# Designing a minibinder against a Flavobacterium receiver domain

The target is a response regulator receiver domain-containing protein from Flavobacterium.

Target sequence: MKKSVLIIDNDPIYRTISQKIIEKLDLAETIFVEKNGYTAIDFIINVLATKSKLPEIIFLDIEMPVMNGWEFMDEYCKIENTLLTGIEIYIVSSSISQVDKDKAKSYSEIKDFISKPLTIENLKTILG

The site combines a helix running through target Ile13, Ile17, Ile21 and Lys24 with the loop around Pro117 and the start of the next helix, at Ile120 and Glu121. The 64-residue binder meets it with two helices.

Starting binder: NGEGGSEEEKEEEILEEIREALKIQLELLPELLKEVKDEEIKERIKKIFSEAMKKEVKELLEKL

Modelled complex:
Amino acid sequence: MKKSVLIIDNDPIYRTISQKIIEKLDLAETIFVEKNGYTAIDFIINVLATKSKLPEIIFLDIEMPVMNGWEFMDEYCKIENTLLTGIEIYIVSSSISQVDKDKAKSYSEIKDFISKPLTIENLKTILG
Amino acid sequence: NGEGGSEEEKEEEILEEIREALKIQLELLPELLKEVKDEEIKERIKKIFSEAMKKEVKELLEKL
């Protein structure tokens, strides 16, 4: 069963490329895109309020204006856990530091920390 | 070598995965470039695909 995906990334070129690759591979049921943490949180709250189907996989960029990926995680974690059961979050960042890796491990919701760009192999492993 | 579960068969599978992943990216790249007129955006697209293909090959070869 193909999964619903949310891509949270401030780079419109990278969002488009990621979306096109996932579509060409036919790996997702639905692909949602948001440009920063604020619009992404608003999207999730709206999905919960309308009882629509939540994304099952989230690819989360860190370096974003307005609300960065860590600020998104802080807001995300304020939402009642039982409402978000089963959602897997993958941090996708152009820069990988040990500090960021350690910080990601402090969130049980984060499954992995992956450098940009996502490869075909990354996508098949996560979504296949 | 034959059809056994040998190291040679594993190598062939990984090389085929690389070929398929690069094929997908090389098919998609010109499709995206045709839709873009801005040269800076074209250069960013090419850079992203170049980095993706390099990362793809590196990570798959590490499985050998």
């Amino acid at each position: 069963m193909k999964k619903s995906v949310l891509i949270i990334d401030n780079d419109p070129i990278y969002r488009t490329i990621s979306q096109k690759i996932i579509e060409k591979l036919d790996l997702a049921e639905t692909i949602f895109v948001e440009k920063n943490g604020y619009t992404a949180i608003d999207f999730i709250i709206n999905v919960l309020a309308t009882k629509s189907k939540l994304p099952e996989i989230i690819f989360l960029d860190i370096e974003m204006p307005v609300m960065n990926g860590w600020e998104f995680m802080d807001e995300y974690c304020k939402i009642e856990n039982t409402l978000l059961t089963g959602i897997e979050i993958y941090i996708v960042s152009s820069s990988i530091s040990q500090v960021d890796k350690d910080k990601a491990k402090s969130y049980s919701e984060i499954k992995d920390f992956i450098s940009k760009p996502l490869t075909i192999e990354n996508l098949k492993t996560i979504l296949g | 070598n034959g059809e056994g579960g040998s190291e040679e068969e594993k190598e062939e599978e990984i090389l085929e995965e690389i070929r398929e992943a690069l094929k997908i990216q090389l098919e998609l790249l010109p499709e995206l470039l045709k839709e873009v007129k801005d040269e800076e955006i074209k250069e960013r697209i090419k850079k992203i695909f170049s980095e993706a293909m390099k990362k793809e090959v590196k990570e798959l070869l590490e499985k050998l």

All structures and binding effects described here are computed, not measured. Each variant is built on and compared with the incumbent, the best design so far. Target residues are labelled as such, and all others belong to the binder.

## The target's Pro117 loop and its surroundings

Leu32Ala/Glu56Arg/Lys63Arg is predicted to be strongly deleterious. In the starting design, Leu32 on helix 1 rests against target Lys20. On helix 2, Glu56 hydrogen-bonds to the backbone of target Ile120 and Glu121, and Lys63 forms a salt bridge with target Glu121. The variant has no reliable pose. Exposed backbone NH groups at the start of a helix suit a carboxylate, so arginine at 56 is a plausible culprit, though not an isolated one.

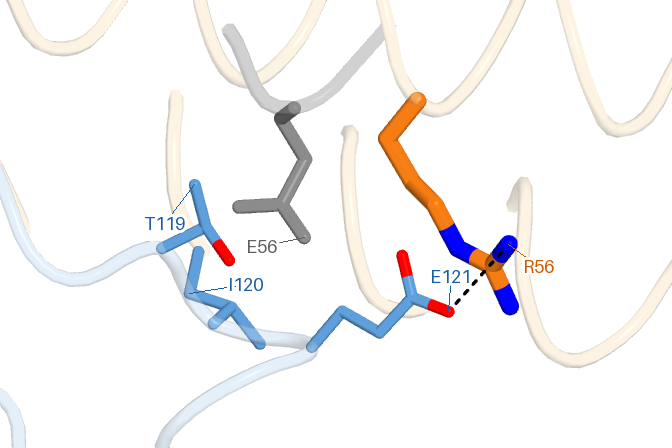
Glu56Arg beside target Thr119, Ile120 and Glu121, with the old side chain gray, the new one orange and target residues blue. In every panel, a dashed line is a polar contact in that particular model; the text goes by what most predictions agree on, which may be fewer bonds.

Glu51Asn/Glu56Asp is predicted to be deleterious. Asn51 lies against target Pro117 as the glutamate did, and Asp56 keeps both the backbone hydrogen bonds and the packing on target Thr119 and Ile120. The contacts do not explain the decline.

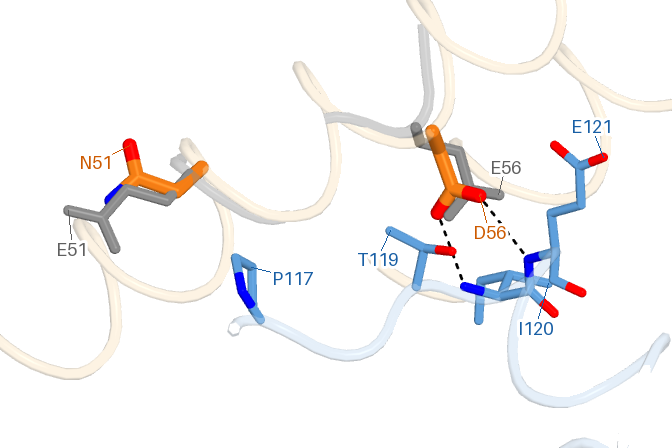
Glu56Asp and Glu51Asn with target Pro117, Thr119, Ile120 and Glu121.

Glu27Val/Leu28Pro/Lys55Tyr is predicted to be highly deleterious, and the binder cannot be placed with confidence. The edits remove Glu27's salt bridge to target Lys24, Leu28's packing on target Lys20, Ile21 and Lys24, and the lysine that hydrogen-bonds to target Ser115, Asn122 and the Pro117 backbone. Proline probably also distorts helix 1.

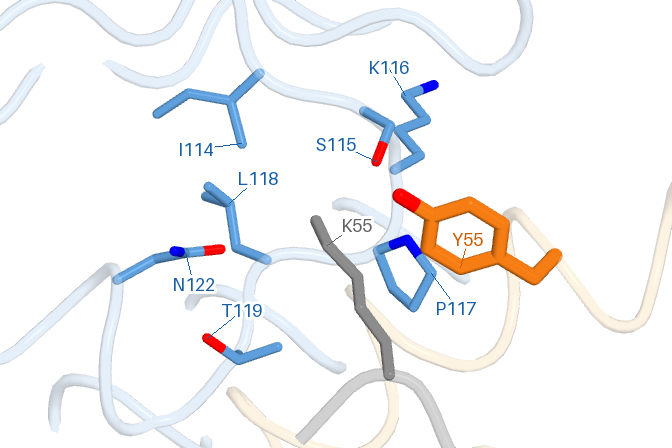
Lys55Tyr, overlaid on the earlier design's pose, with target residues Ile114 through Thr119 and Asn122.

## Around target Ile120 and Glu121

Gln25Leu/Glu59Gln is predicted to be beneficial and becomes the incumbent. Gln25 on helix 1 packed on target Ile120, whereas leucine also reaches target Ile21, linking hydrophobic side chains on both target helices. Glu59 on helix 2 only grazed the target, but glutamine hydrogen-bonds to target Thr119 and lies against target Glu121 without a like charge. Either gain could outweigh the loss of Lys55's hydrogen bond to target Asn122.

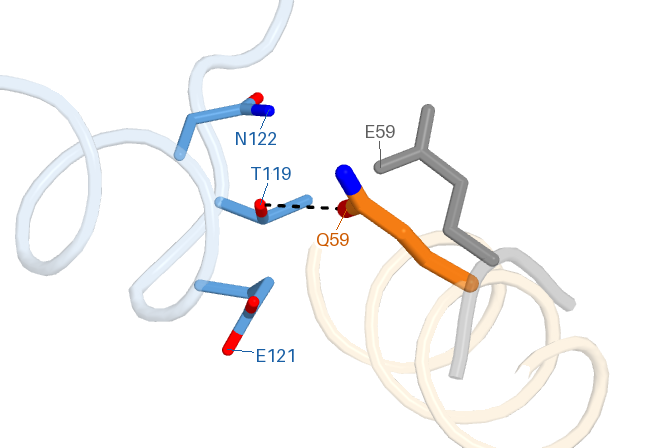
Glu59Gln near target Thr119, Glu121 and Asn122.

For Ala21Tyr/Leu28Ile/Glu56Phe, the predicted effect is strongly deleterious. Tyr21 still touches target Ile120 and Ile28 keeps the leucine's partners, but Phe56 cannot accept the backbone hydrogen bonds and makes no stable contact. Leu25's packing and Gln59's hydrogen bond also vanish, while Ile48 picks up target Tyr14. The bulky rings may shift the binder on the site.

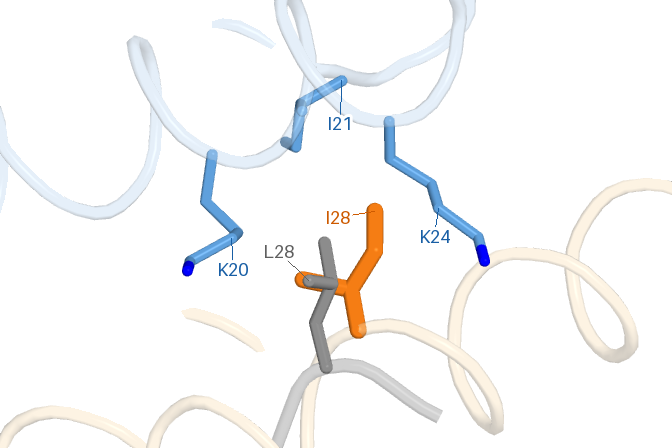
Leu28Ile against target Lys20, Ile21 and Lys24.

Glu56Ile/Leu60Ile is predicted to be severely deleterious. Ile56 retains packing on target Thr119 alone, and Ile60 loses the leucine's contact with target Glu121. Ala52 leaves target Pro117, although Lys55 regains target Asn122. The likely lesson is that hydrophobic contact cannot replace the backbone hydrogen bonds at 56.

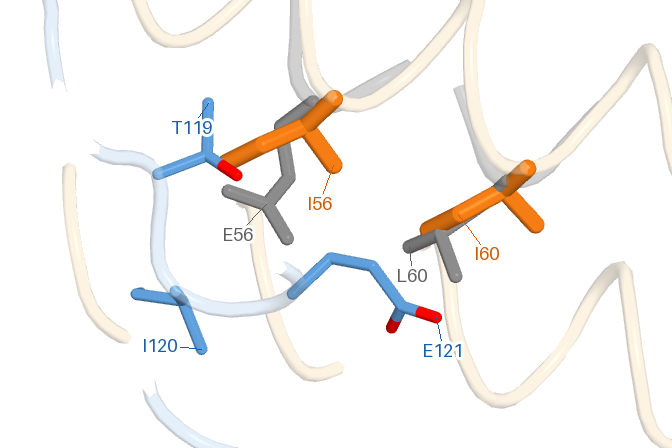
Glu56Ile and Leu60Ile beside target Thr119, Ile120 and Glu121.

Leu32Ala/Lys63Tyr is also predicted to be strongly deleterious. Alanine no longer reaches target Lys20, and Tyr63 trades the salt bridge with target Glu121 for a hydrogen bond and packing. Ile48 adds contacts with target Ile13 and Tyr14, and Lys55 with target Pro117, yet these apparently cannot offset the changes at both edges of the site.

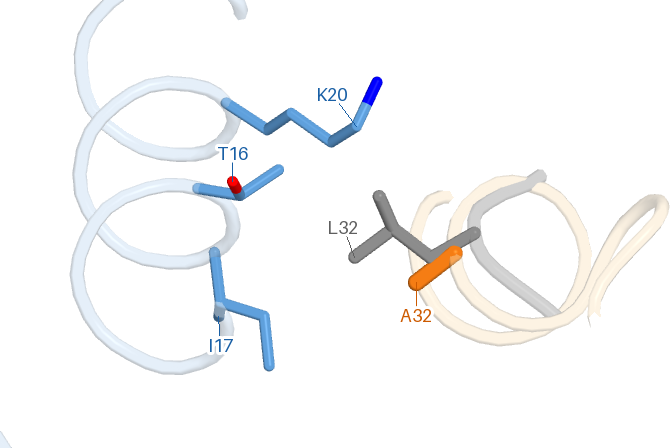
Leu32Ala opposite target Thr16, Ile17 and Lys20.

Glu27His/Gln59Glu is predicted to be deleterious by a wide margin. His27 gives up the salt bridge to target Lys24. The restored Glu59 loses the hydrogen bond to target Thr119 and puts a negative charge near target Glu121. Leu25 also slips from target Ile21, and Leu28 from target Lys20. Both edits appear to worsen the charge match.

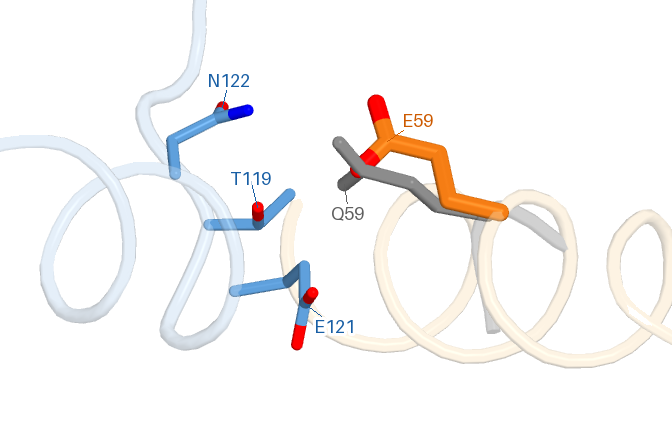
Gln59Glu with target Thr119, Glu121 and Asn122.

## The hydrophobic centre and its rim

The prediction for Leu28Met/Ile48Trp is deleterious. Met28 keeps the leucine's partners. Trp48, on helix 2, extends the isoleucine's contact with target Ile17 to target Ile21 and Pro117, but Leu25 loses target Ile21. The indole may crowd the centre, so reaching more residues need not mean a better fit.

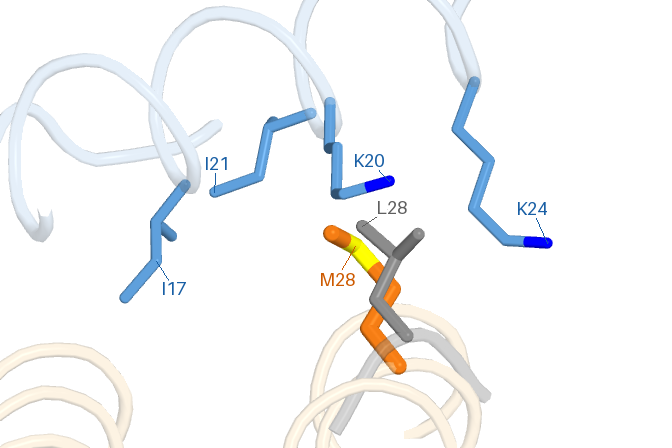
Leu28Met among target Ile17, Lys20, Ile21 and Lys24.

Ala21Asp/Glu56Asp is predicted to be beneficial, and both edits carry forward. Asp21 on helix 1 keeps the alanine's contact with target Ile120 and adds a salt bridge to target Lys124, despite approaching the like-charged target Glu121. Asp56 no longer packs on target Ile120 but preserves the backbone hydrogen bonds, and Ile48 gains target Tyr14. Since Glu56Asp also appeared in a less favorable variant, the new salt bridge is the likelier source of the gain.

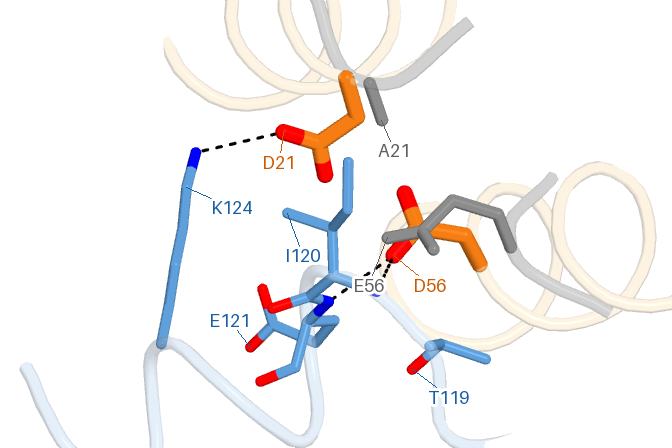
Glu56Asp and Ala21Asp with target Thr119, Ile120, Glu121 and Lys124.

Leu32Asp/Arg44Asn is predicted to be highly deleterious, leaving no dependable pose. Arg44 on helix 2 paired with target Asp11 and lay on target Ile13, roles that a short, neutral asparagine is unlikely to fill. Aspartate at 32 could in principle pair with target Lys20, but it removes the nonpolar surface that rested on that lysine.

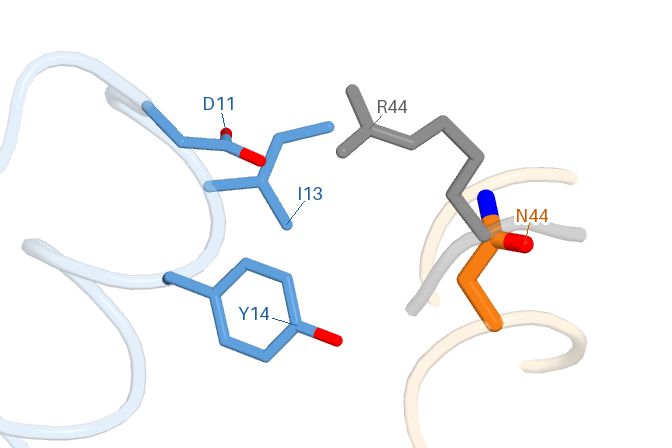
Arg44Asn, superimposed on the earlier design's pose, near target Asp11, Ile13 and Tyr14.

Lys37Glu/Ile41Val/Ala52Ile is predicted to be beneficial and takes over as the incumbent. Position 37, in the binder's loop, has no stable target contact before or after. Val41 keeps the packing on target Ile13, and Ile52 offers target Pro117 a larger nonpolar side chain than alanine did. Ile45 recovers a contact with target Ile17, and Asp21 no longer sits close to target Glu121. Snugger seating is plausible, but no single edit can take the credit.

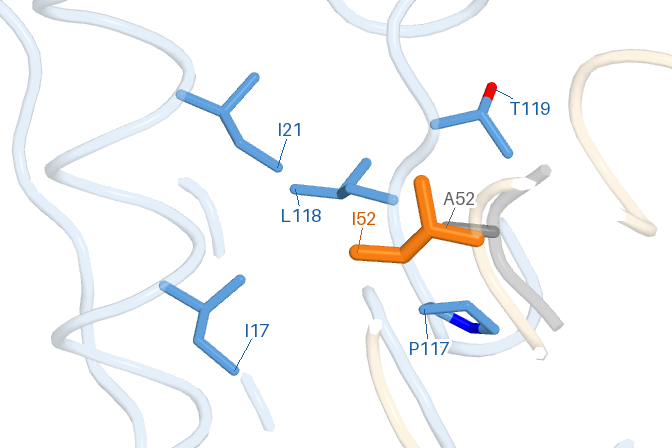
Ala52Ile amid target Ile17, Ile21, Pro117, Leu118 and Thr119.

Leu25Asn/Val41Ser is predicted to be strongly deleterious. Asn25 loses target Ile21 and only brushes target Ile120, while Ser41 hardly reaches target Ile13. Ile24, Ile45 and Asp56 each shed packing too. Leu32 gains target Thr16 and Ile17, and Glu35 pairs with target Lys20, which suggests a shifted binder. Small polar side chains probably cover these isoleucines poorly.

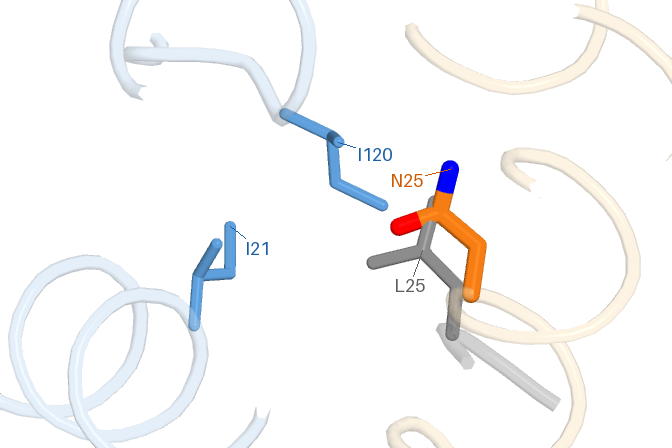
Leu25Asn facing target Ile21 and Ile120.

With Leu28Tyr/Glu31Tyr, the predicted effect is deleterious. Tyr28 keeps only target Lys20, losing target Ile21 and Lys24, and Tyr31 forfeits the glutamate's salt bridge to target Lys24. That lysine also loses Ile24 and Glu27, and Leu32 leaves target Lys20. The rings seem to loosen this stretch of helix 1.

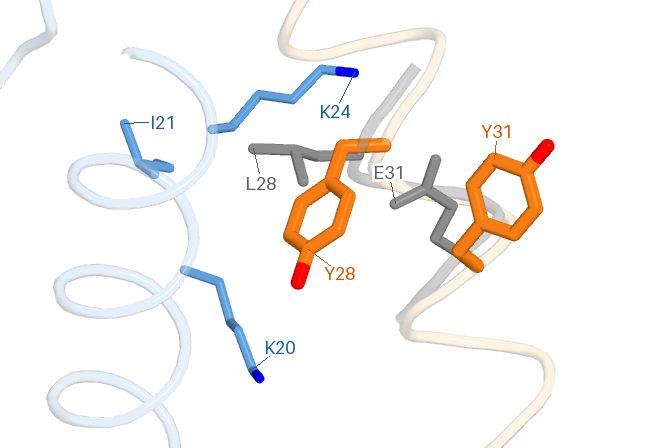
Leu28Tyr and Glu31Tyr beside target Lys20, Ile21 and Lys24.

## Over target Ile13 and Ile17

Leu25Ile/Arg44Lys/Ile45Thr is predicted to be severely deleterious, and the resulting pose is too uncertain to read. The edits look mild, but each alters an interface residue. Isoleucine branches earlier than the leucine spanning target Ile21 and Ile120, lysine lacks the guanidinium that paired with target Asp11, and threonine brings a hydroxyl to the position that packed on target Ile17. Their shares cannot be separated.

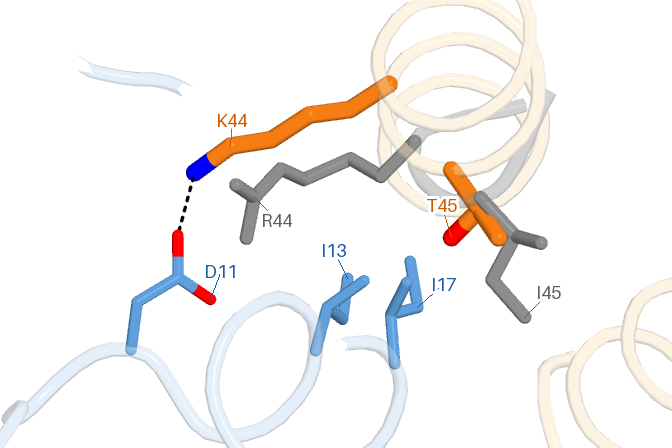
Arg44Lys and Ile45Thr with target Asp11, Ile13 and Ile17.

Leu28Gln/Ile45Tyr is predicted to be strongly deleterious, again without a trustworthy pose. Glutamine puts a polar amide where Leu28 met target Ile21 and its flanking lysines, and tyrosine may be too large for Ile45's place on target Ile17.

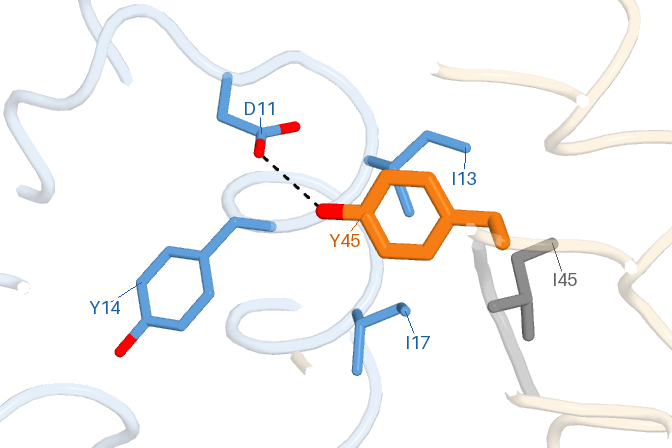
Ile45Tyr near target Asp11, Ile13, Tyr14 and Ile17.

Ile45Lys/Ile48Lys is predicted to be highly deleterious, and no convincing binding mode emerges. Both isoleucines covered target Ile17, with Ile48 also touching target Tyr14. Keeping that arrangement would probably bury positive charges against a nonpolar surface.

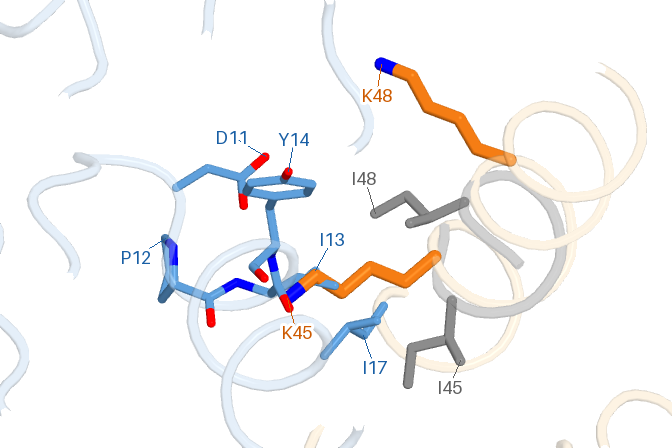
Ile48Lys and Ile45Lys, laid over the earlier design's pose, with target Asp11, Pro12, Ile13, Tyr14 and Ile17.

## What this target wants from a binder

The best design carries Ala21Asp/Gln25Leu/Lys37Glu/Ile41Val/Ala52Ile/Glu56Asp/Glu59Gln. It is predicted to be far better than the starting binder, and its interface is modelled with confidence.

Final binder: NGEGGSEEEKEEEILEEIREDLKILLELLPELLKEVEDEEVKERIKKIFSEIMKKDVKQLLEKL

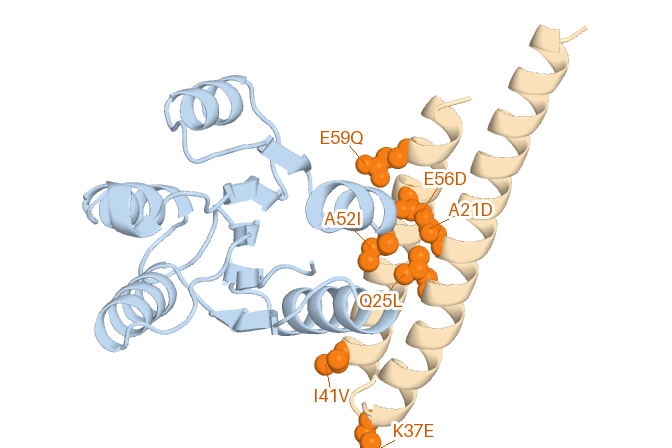
The final complex, with the target pale blue, the binder pale orange and side chains that differ from the start as orange spheres.

The predictions favor a largely aliphatic centre, although every variant combines edits and so each preference is an inference. On helix 1, Ile24, Leu25 and Leu28 cover target Ile21, Leu25 and Ile120 between them, while Leu32 rests on target Lys20. On helix 2, Val41 meets target Ile13, Ile45, Ile48 and Phe49 gather on target Ile17, and Ile52 lies on target Pro117.

Along the target's loop and the helix that follows, they favor hydrogen bonding: Lys55 to target Ser115 and the loop backbone, a neutral Gln59 to target Thr119, and a carboxylate at 56 to the backbone of target Ile120 and Glu121. At the rim they favor complementary charges, pairing Asp21 with target Lys124, Glu27 and Glu31 with target Lys24, Arg44 with target Asp11, and Lys63 with target Glu121.

The predictions disfavor polar or charged replacements over the target's isoleucines, new bulky aromatics in the centre, proline within helix 1, and variants that give up Leu32, the carboxylate at 56 or the rim's salt bridges.